# Nanobody substitutions against a helical site on a DUF2703 protein

The DUF2703 domain-containing protein from Chloroflexota posed a problem of mixed chemistry. Its site centred on a helix that exposed aromatic and aliphatic side chains beside a glutamate, with more acidic residues in an adjoining loop. A binder had to cover nonpolar surface while accommodating groups that are costly to remove from water. All complexes described here were modelled, and the binding outcomes are predictions drawn from them rather than measurements.

Target sequence: MAELKIELLYFEDCPHWVYGLENLNSALKDEGLHDVDVQLVLINNEEDARKEKFLGSPSFHFNGEDLWPEERTSFQIACRVYHTEDGLQGYPSVDMLREQIRAIILQS

Starting nanobody sequence: EVQLVESGGGLVQPGRSLTLSCAASGFTSDNVVMGWYRQAPGKQRELVAAILNEFTVYADSVKGRFTISRDNAKNSIYLQMNSLRPEDTALYYCAANRSDDWGMYWGQGTQVTVSS

This is the structural model for those sequences.
Amino acid sequence: MAELKIELLYFEDCPHWVYGLENLNSALKDEGLHDVDVQLVLINNEEDARKEKFLGSPSFHFNGEDLWPEERTSFQIACRVYHTEDGLQGYPSVDMLREQIRAIILQS
Amino acid sequence: EVQLVESGGGLVQPGRSLTLSCAASGFTSDNVVMGWYRQAPGKQRELVAAILNEFTVYADSVKGRFTISRDNAKNSIYLQMNSLRPEDTALYYCAANRSDDWGMYWGQGTQVTVSS
Repeated sequence: MAELKIELLYFEDCPHWVYGLENLNSALKDEGLHDVDVQLVLINNEEDARKEKFLGSPSFHFNGEDLWPEERTSFQIACRVYHTEDGLQGYPSVDMLREQIRAIILQS
Repeated sequence: EVQLVESGGGLVQPGRSLTLSCAASGFTSDNVVMGWYRQAPGKQRELVAAILNEFTVYADSVKGRFTISRDNAKNSIYLQMNSLRPEDTALYYCAANRSDDWGMYWGQGTQVTVSS
């Protein structure tokens, strides 16, 4: 299995990134990825948002790519909305994260 | 109504310890993110530590020196700050977020000054 670089990108005033981090850790554990570390990346200005292709707080990058890519012409410091099985939330569900993690494991 | 009241700030010498407290009202603290943020003059507010149930998060600059904890019976969180350094000088804010809210709740802040 290839090594994974896992990043959670956040803006501190968007409140749901801690819930997202807890769910990511649960999803990684449930998928058997026990030796991975999640790096926290603070996005606090527009230059960093453009550099990281930030889609809003929280975002989840595996090997530099967002788990839910979007085509955009601009990148802003904003809170991100996820369409979960329980409706609109500021963070993805554990099951959503597990699905994306499995897709990446199968590609590597 | 949600209220967060910080206490425990003060002037301390480098190398000493201080405990901050934050009493919450207007919600139960289980399944609510609570945490400590700090802002030094001329800098952006930054995360210090956060807690969600048993899950904790720390800024790299405070790992091993600071410990966040929660007492559900008192609906409060605490920040134990050991081995304080001058760069820890800041206004420390208690913050909370419920999963169904899109905004942060903030306290007024309590000043911590680390100086000889």

Residues are numbered sequentially along each chain, not by an antibody scheme. Each design was made from, and compared with, the working design, meaning the best so far.

## L52D

Binder L52, in CDR2, lay against target Y19 and E22. Its substitution by aspartate was a predicted loss, and the starting design was retained. The variant could not be placed reliably, but the likely cost was exchanging nonpolar contact for a negative charge near target E22.

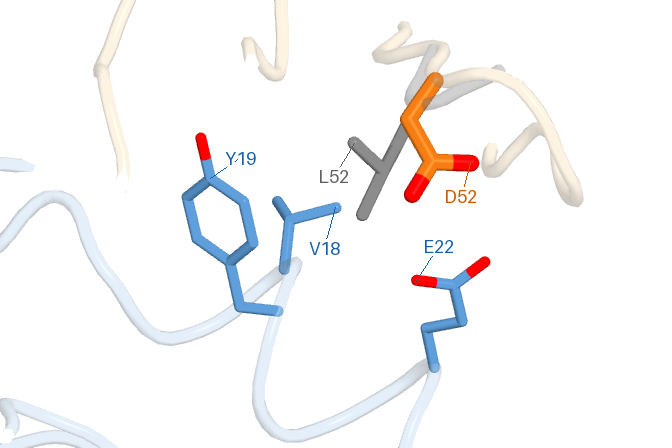
L52D is overlaid on the earlier pose near target V18, Y19 and E22, with the old side chain gray, the new one orange and target residues blue. These views use one predicted model apiece and draw its polar contacts as dashes; the discussion ignores those that don't recur across predictions.

## N31L+L52Q

Leucine replaced CDR1 residue N31, whose backbone hydrogen-bonded to target Y19, and glutamine replaced L52 beside target Y19 and E22. The pair came out behind in the prediction, with no dependable pose. Even neutral polarity may be unwelcome at binder position 52, although N31L could have contributed.

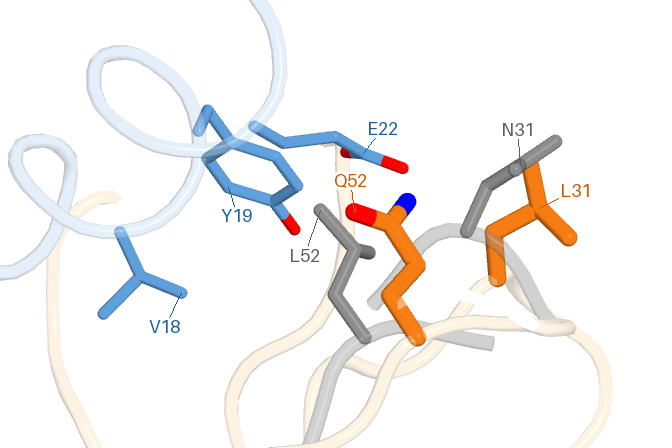
L52Q and N31L are shown with target V18, Y19 and E22.

## R98E+S99N+M104W

In CDR3, R98 grazed target H16 and Y19, S99 made backbone hydrogen bonds to both, and M104 rested on target P15. Substituting all three gave a predicted gain, and this became the working design.

Binder W104 contacted target D13 and P15 and hydrogen-bonded to the backbone of E12. Binder N99 kept the backbone bonds and added a hydrogen bond to target Y91, while binder E98 remained peripheral. An indole offers a broad face and an NH donor that methionine lacks, which plausibly suited this loop, but no substitution was tested alone.

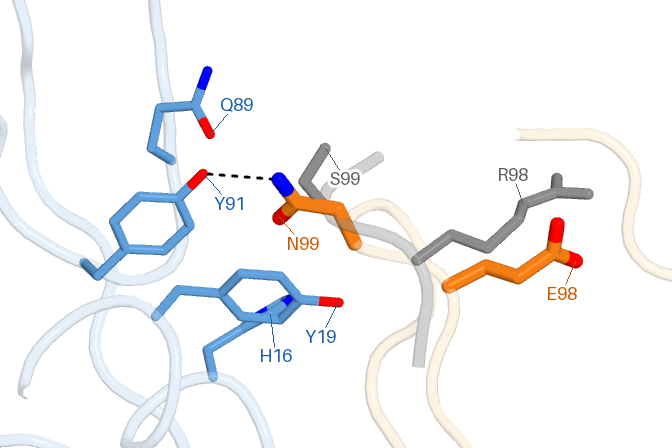
S99N and R98E are shown with target H16, Y19, Q89 and Y91.

## V33K+L52N+G103M

Binder V33 sat against target V18 and Y19, binder L52 against Y19 and E22, and binder G103 at the fringe of D13 and P15. The triple substitution was far inferior by the score. No reliable complex emerged, perhaps because two aliphatic contacts with the helix had become charged or polar.

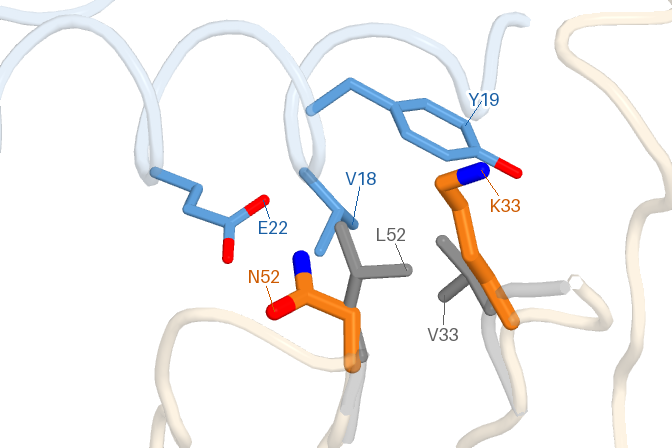
V33K and L52N are overlaid on the earlier pose beside target V18, Y19 and E22.

## F55H+W104R

Histidine replaced CDR2 residue F55, which covered target V18, L21 and E22, and arginine replaced W104 at target E12, D13 and P15. A large predicted loss followed, and the binding geometry was uncertain. Any attraction between arginine and the acidic loop apparently failed to offset the removal of two large hydrophobic surfaces.

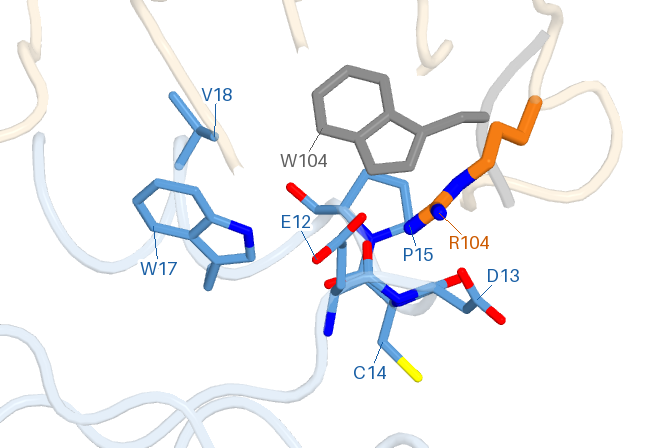
W104R is overlaid on the earlier pose near target E12, D13, P15 and W17.

## L52G+F55W

Binder L52 and F55 together spanned target V18, Y19, L21 and E22. Removing the first side chain while enlarging the second was predicted to be very harmful. With no trustworthy pose, a gap at one position and crowding at the other both remained possible explanations.

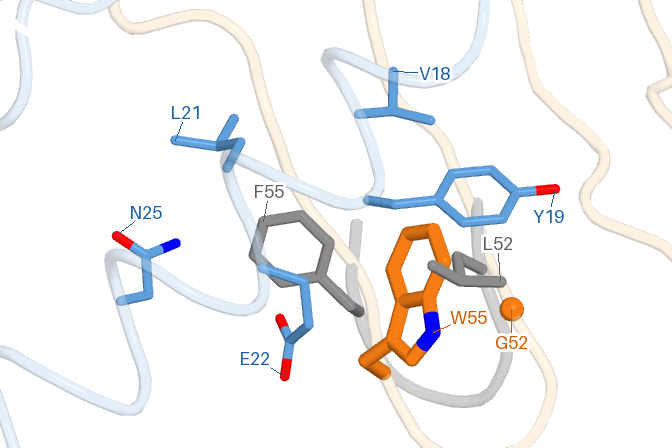
F55W and L52G are shown with target V18, Y19, L21 and E22.

## V33W+F55Y+W104R

This design enlarged binder V33, at target V18 and Y19, added a hydroxyl to binder F55, near target L21, and exchanged binder W104, on target P15, for arginine. It came out far behind in the prediction and lacked a credible placement. Crowding along the helix or loss of the indole could have been responsible.

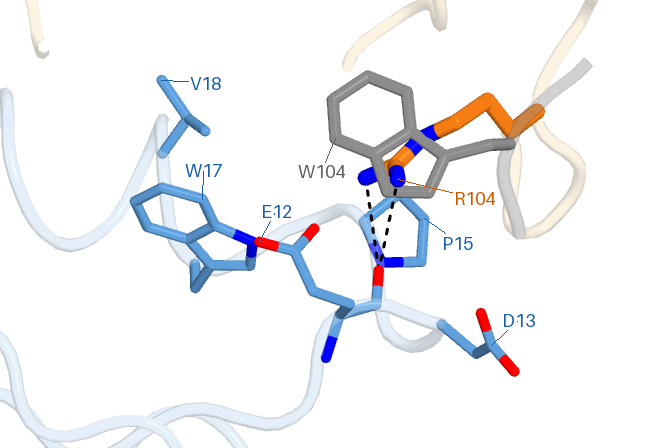
W104R is shown with target E12, D13, P15, W17 and V18.

## V33N+E98Q+D100H

Binder V33 contacted target V18 and Y19, whereas binder E98 only brushed Y19 and binder D100 had no consistent partner. Substituting them produced a large predicted loss and left the pose unresolved. Suspicion fell on V33N, which put an amide at a nonpolar contact, although the design also removed two negative charges.

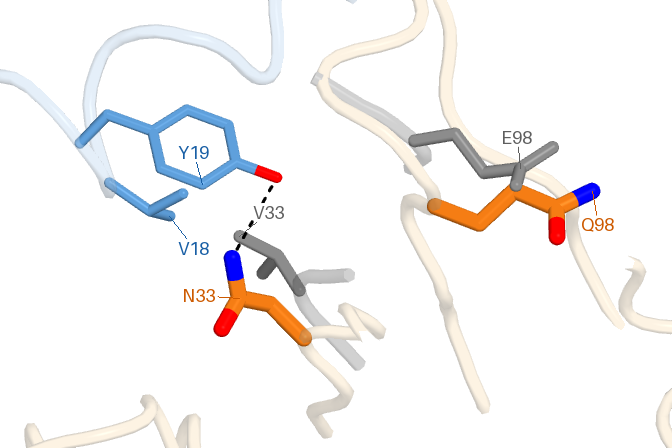
V33N and E98Q are shown with target V18 and Y19.

## F55L

Leucine alone replaced binder F55, whose ring lay across target V18, L21 and E22. The variant was superior by the score and became the working design.

Binder L55 retained target L21 and E22 but released V18, which binder L52 now reached. Binder N53 gained a hydrogen bond to target E22, and binder V57 lost contact with target L21. The smaller hydrophobic side chain probably let CDR2 settle more favourably against the helix.

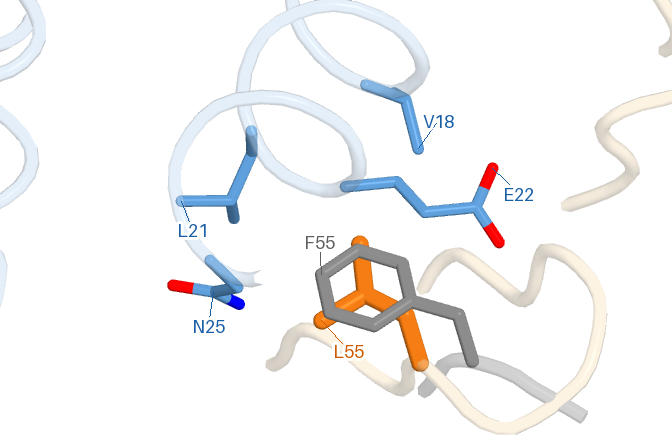
F55L is shown with target V18, L21, E22 and N25.

## N99S+D100S

Binder N99, whose side chain hydrogen-bonded to target Y91, returned to serine, and binder D100, with no regular contact, also became serine. The pair was predicted to be helpful and was carried forward.

The contact with target Y91 disappeared, but the backbone bonds to H16 and Y19 survived, and binder N97 now lay against Y19. The Y91 bond was therefore dispensable. A change in CDR3 conformation or charge may have helped, though the contacts did not clearly explain the gain.

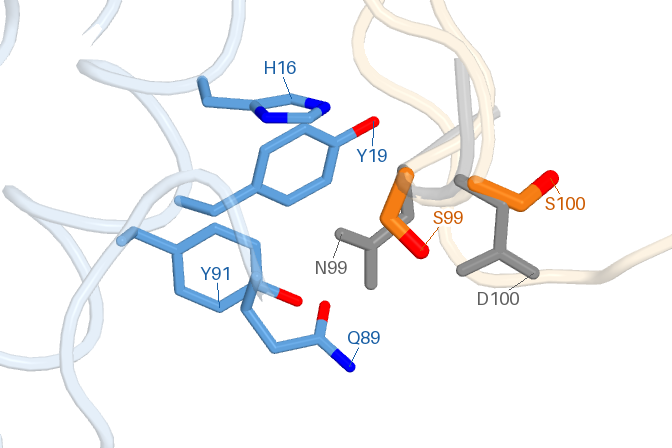
N99S and D100S are shown with target H16, Y19, Q89 and Y91.

## V32W+V33Y+G103V

Three binder residues were enlarged: V32, which skimmed target Y19; V33, seated on target V18 and Y19; and G103, marginally touching target D13 and P15. The result was far inferior by the score.

Binder Y33 contacted target P15, V18 and Y19 and hydrogen-bonded to the P15 backbone, but binder N31 lost its hold on Y19. The added bulk may have displaced CDR1, costing more than the new contacts returned.

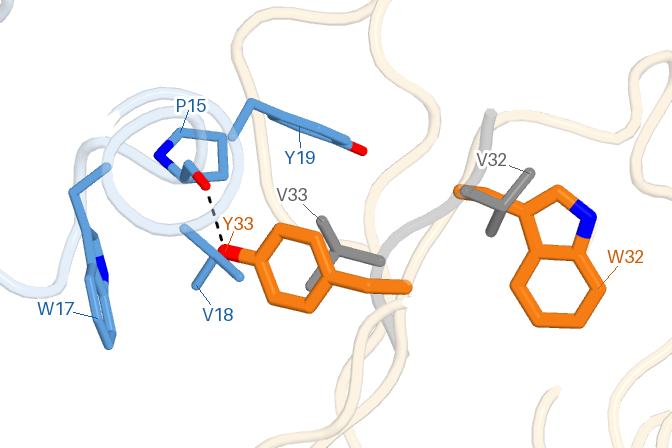
V33Y and V32W are shown with target P15, W17, V18 and Y19.

## S99W+W102V

Tryptophan replaced binder S99 beside target H16 and Y19, while valine replaced binder W102, which lay among target H16, C79, V81 and G90. This design came out far behind in the prediction.

Binder W99 merely reproduced serine's contacts, binder V102 only grazed target D13, C14 and P15, and binder N97 no longer rested on target Y19. Valine was probably too small to fill the indole's place, although the two effects were not separated.

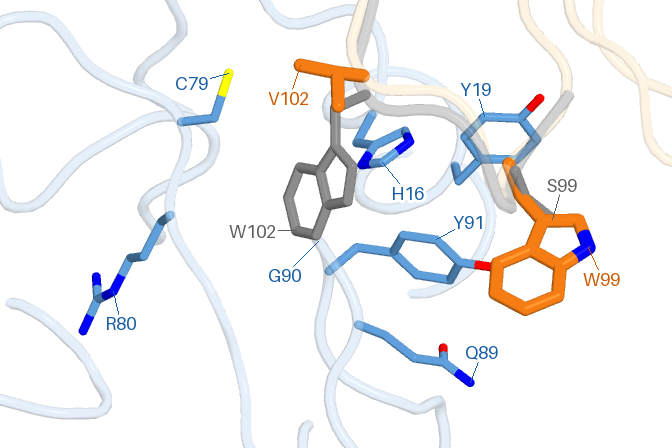
W102V and S99W are shown with target H16, Y19, C79 and G90.

## L55V

Binder L55, in contact with target L21 and E22, was shortened to valine. The substitution was predicted to be harmful. Valine kept both partners, but the backbone hydrogen bond from binder V33 to target Y19 was lost. A shorter, β-branched side chain may have shifted how the nanobody sat on the helix.

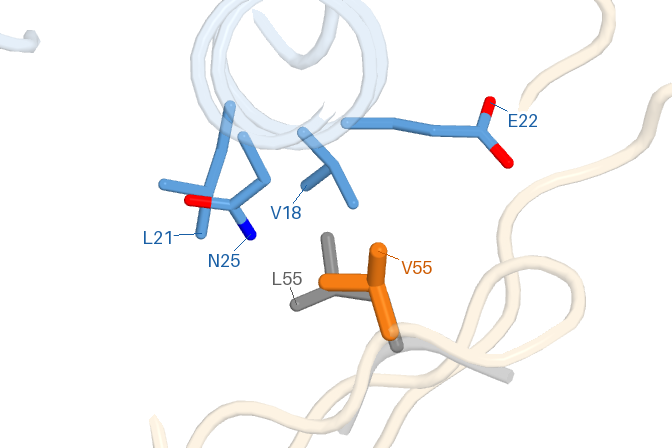
L55V is shown with target V18, L21, E22 and N25.

## L55Y+V57G+S99T

Binder L55 met target L21 and E22, binder V57 met W17, and binder S99 met H16 and Y19. Changing them together brought a large predicted loss, with no convincing pose. Restoring a ring at position 55 while removing the side chain at 57 plausibly spoiled the fit, though threonine could also have contributed.

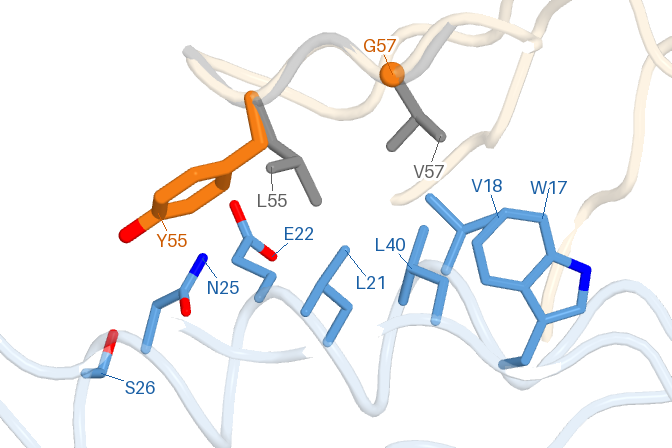
L55Y and V57G are overlaid on the earlier pose near target W17, V18, L21 and E22.

## L55I+V57I

Isoleucine replaced both binder L55, at target L21 and E22, and binder V57, at target W17. The design was inferior by the score. Binder I55 kept leucine's partners and I57 extended to target V18 and L21, yet binder N31 lost its backbone bond to target Y19. As with L55V, altered packing here may have disturbed CDR1.

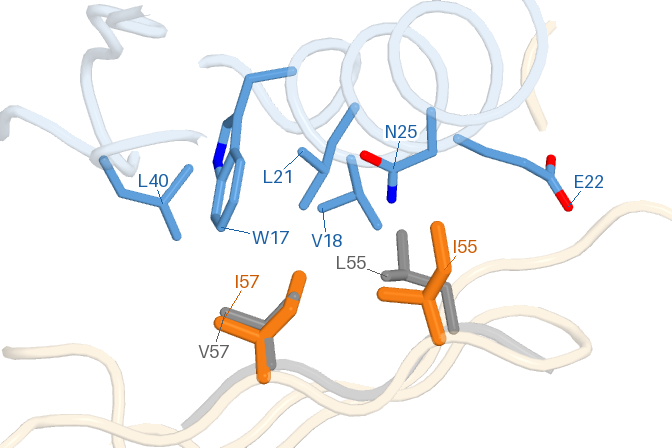
L55I and V57I are shown with target W17, V18, L21 and E22.

## L52E+E98N

Glutamate replaced binder L52, which now touched target V18, Y19 and E22, and asparagine replaced binder E98 at the edge of target H16 and Y19. The combination was predicted to be very harmful and gave no reliable geometry. A carboxylate near target E22 was the likelier cause, consistent with L52D.

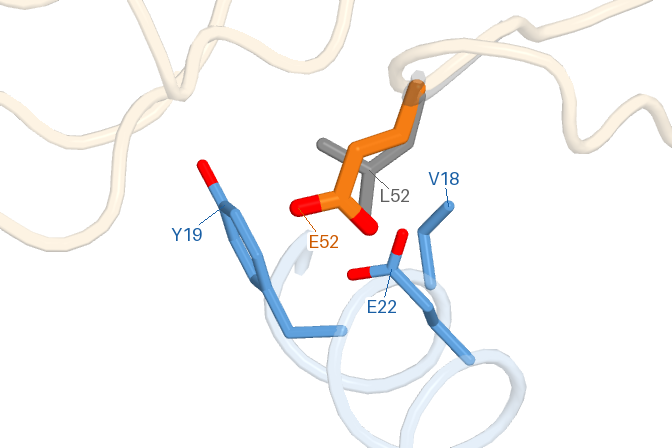
L52E is overlaid on the earlier pose beside target V18, Y19 and E22.

## F55L+R98E+D100S+M104W

The best design overall was the one reached with N99S+D100S. It carried four net substitutions, position 99 having returned to serine, and came out far ahead of the start in the prediction, with a confidently modelled interface.

Final nanobody sequence: EVQLVESGGGLVQPGRSLTLSCAASGFTSDNVVMGWYRQAPGKQRELVAAILNELTVYADSVKGRFTISRDNAKNSIYLQMNSLRPEDTALYYCAANESSDWGWYWGQGTQVTVSS

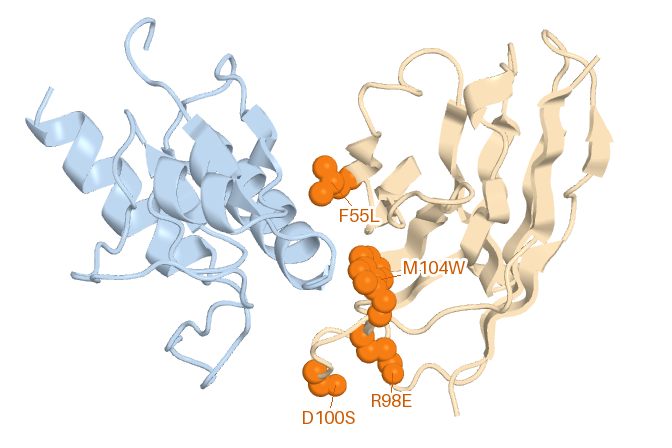
The final complex is shown with the target pale blue, the binder pale orange and side chains differing from the start as orange spheres.

## What the predictions favoured

Against the target helix, the predictions favoured modest aliphatic side chains on the binder: valine at 33 and 57 and leucine at 52 and 55. Shape mattered at 55, where single substitutions ranked leucine above both phenylalanine and valine. Target Y19 was the centre of a hydrogen-bond network involving binder N31, V33, N97 and S99, and extra contacts elsewhere did not rescue designs that lost part of it.

In CDR3, the favoured design placed W102 among target H16, C79, V81 and G90, and W104 against target D13 and P15 with a bond to the E12 backbone. Serines sufficed at binder positions 99 and 100.

The predictions argued against charged or polar residues or glycine at binder position 52, bulky or polar residues at 33, rings or β-branching at 55, and removal of either interface tryptophan. Apart from L52D, F55L and L55V, these preferences rested on combined substitutions and were correspondingly less certain.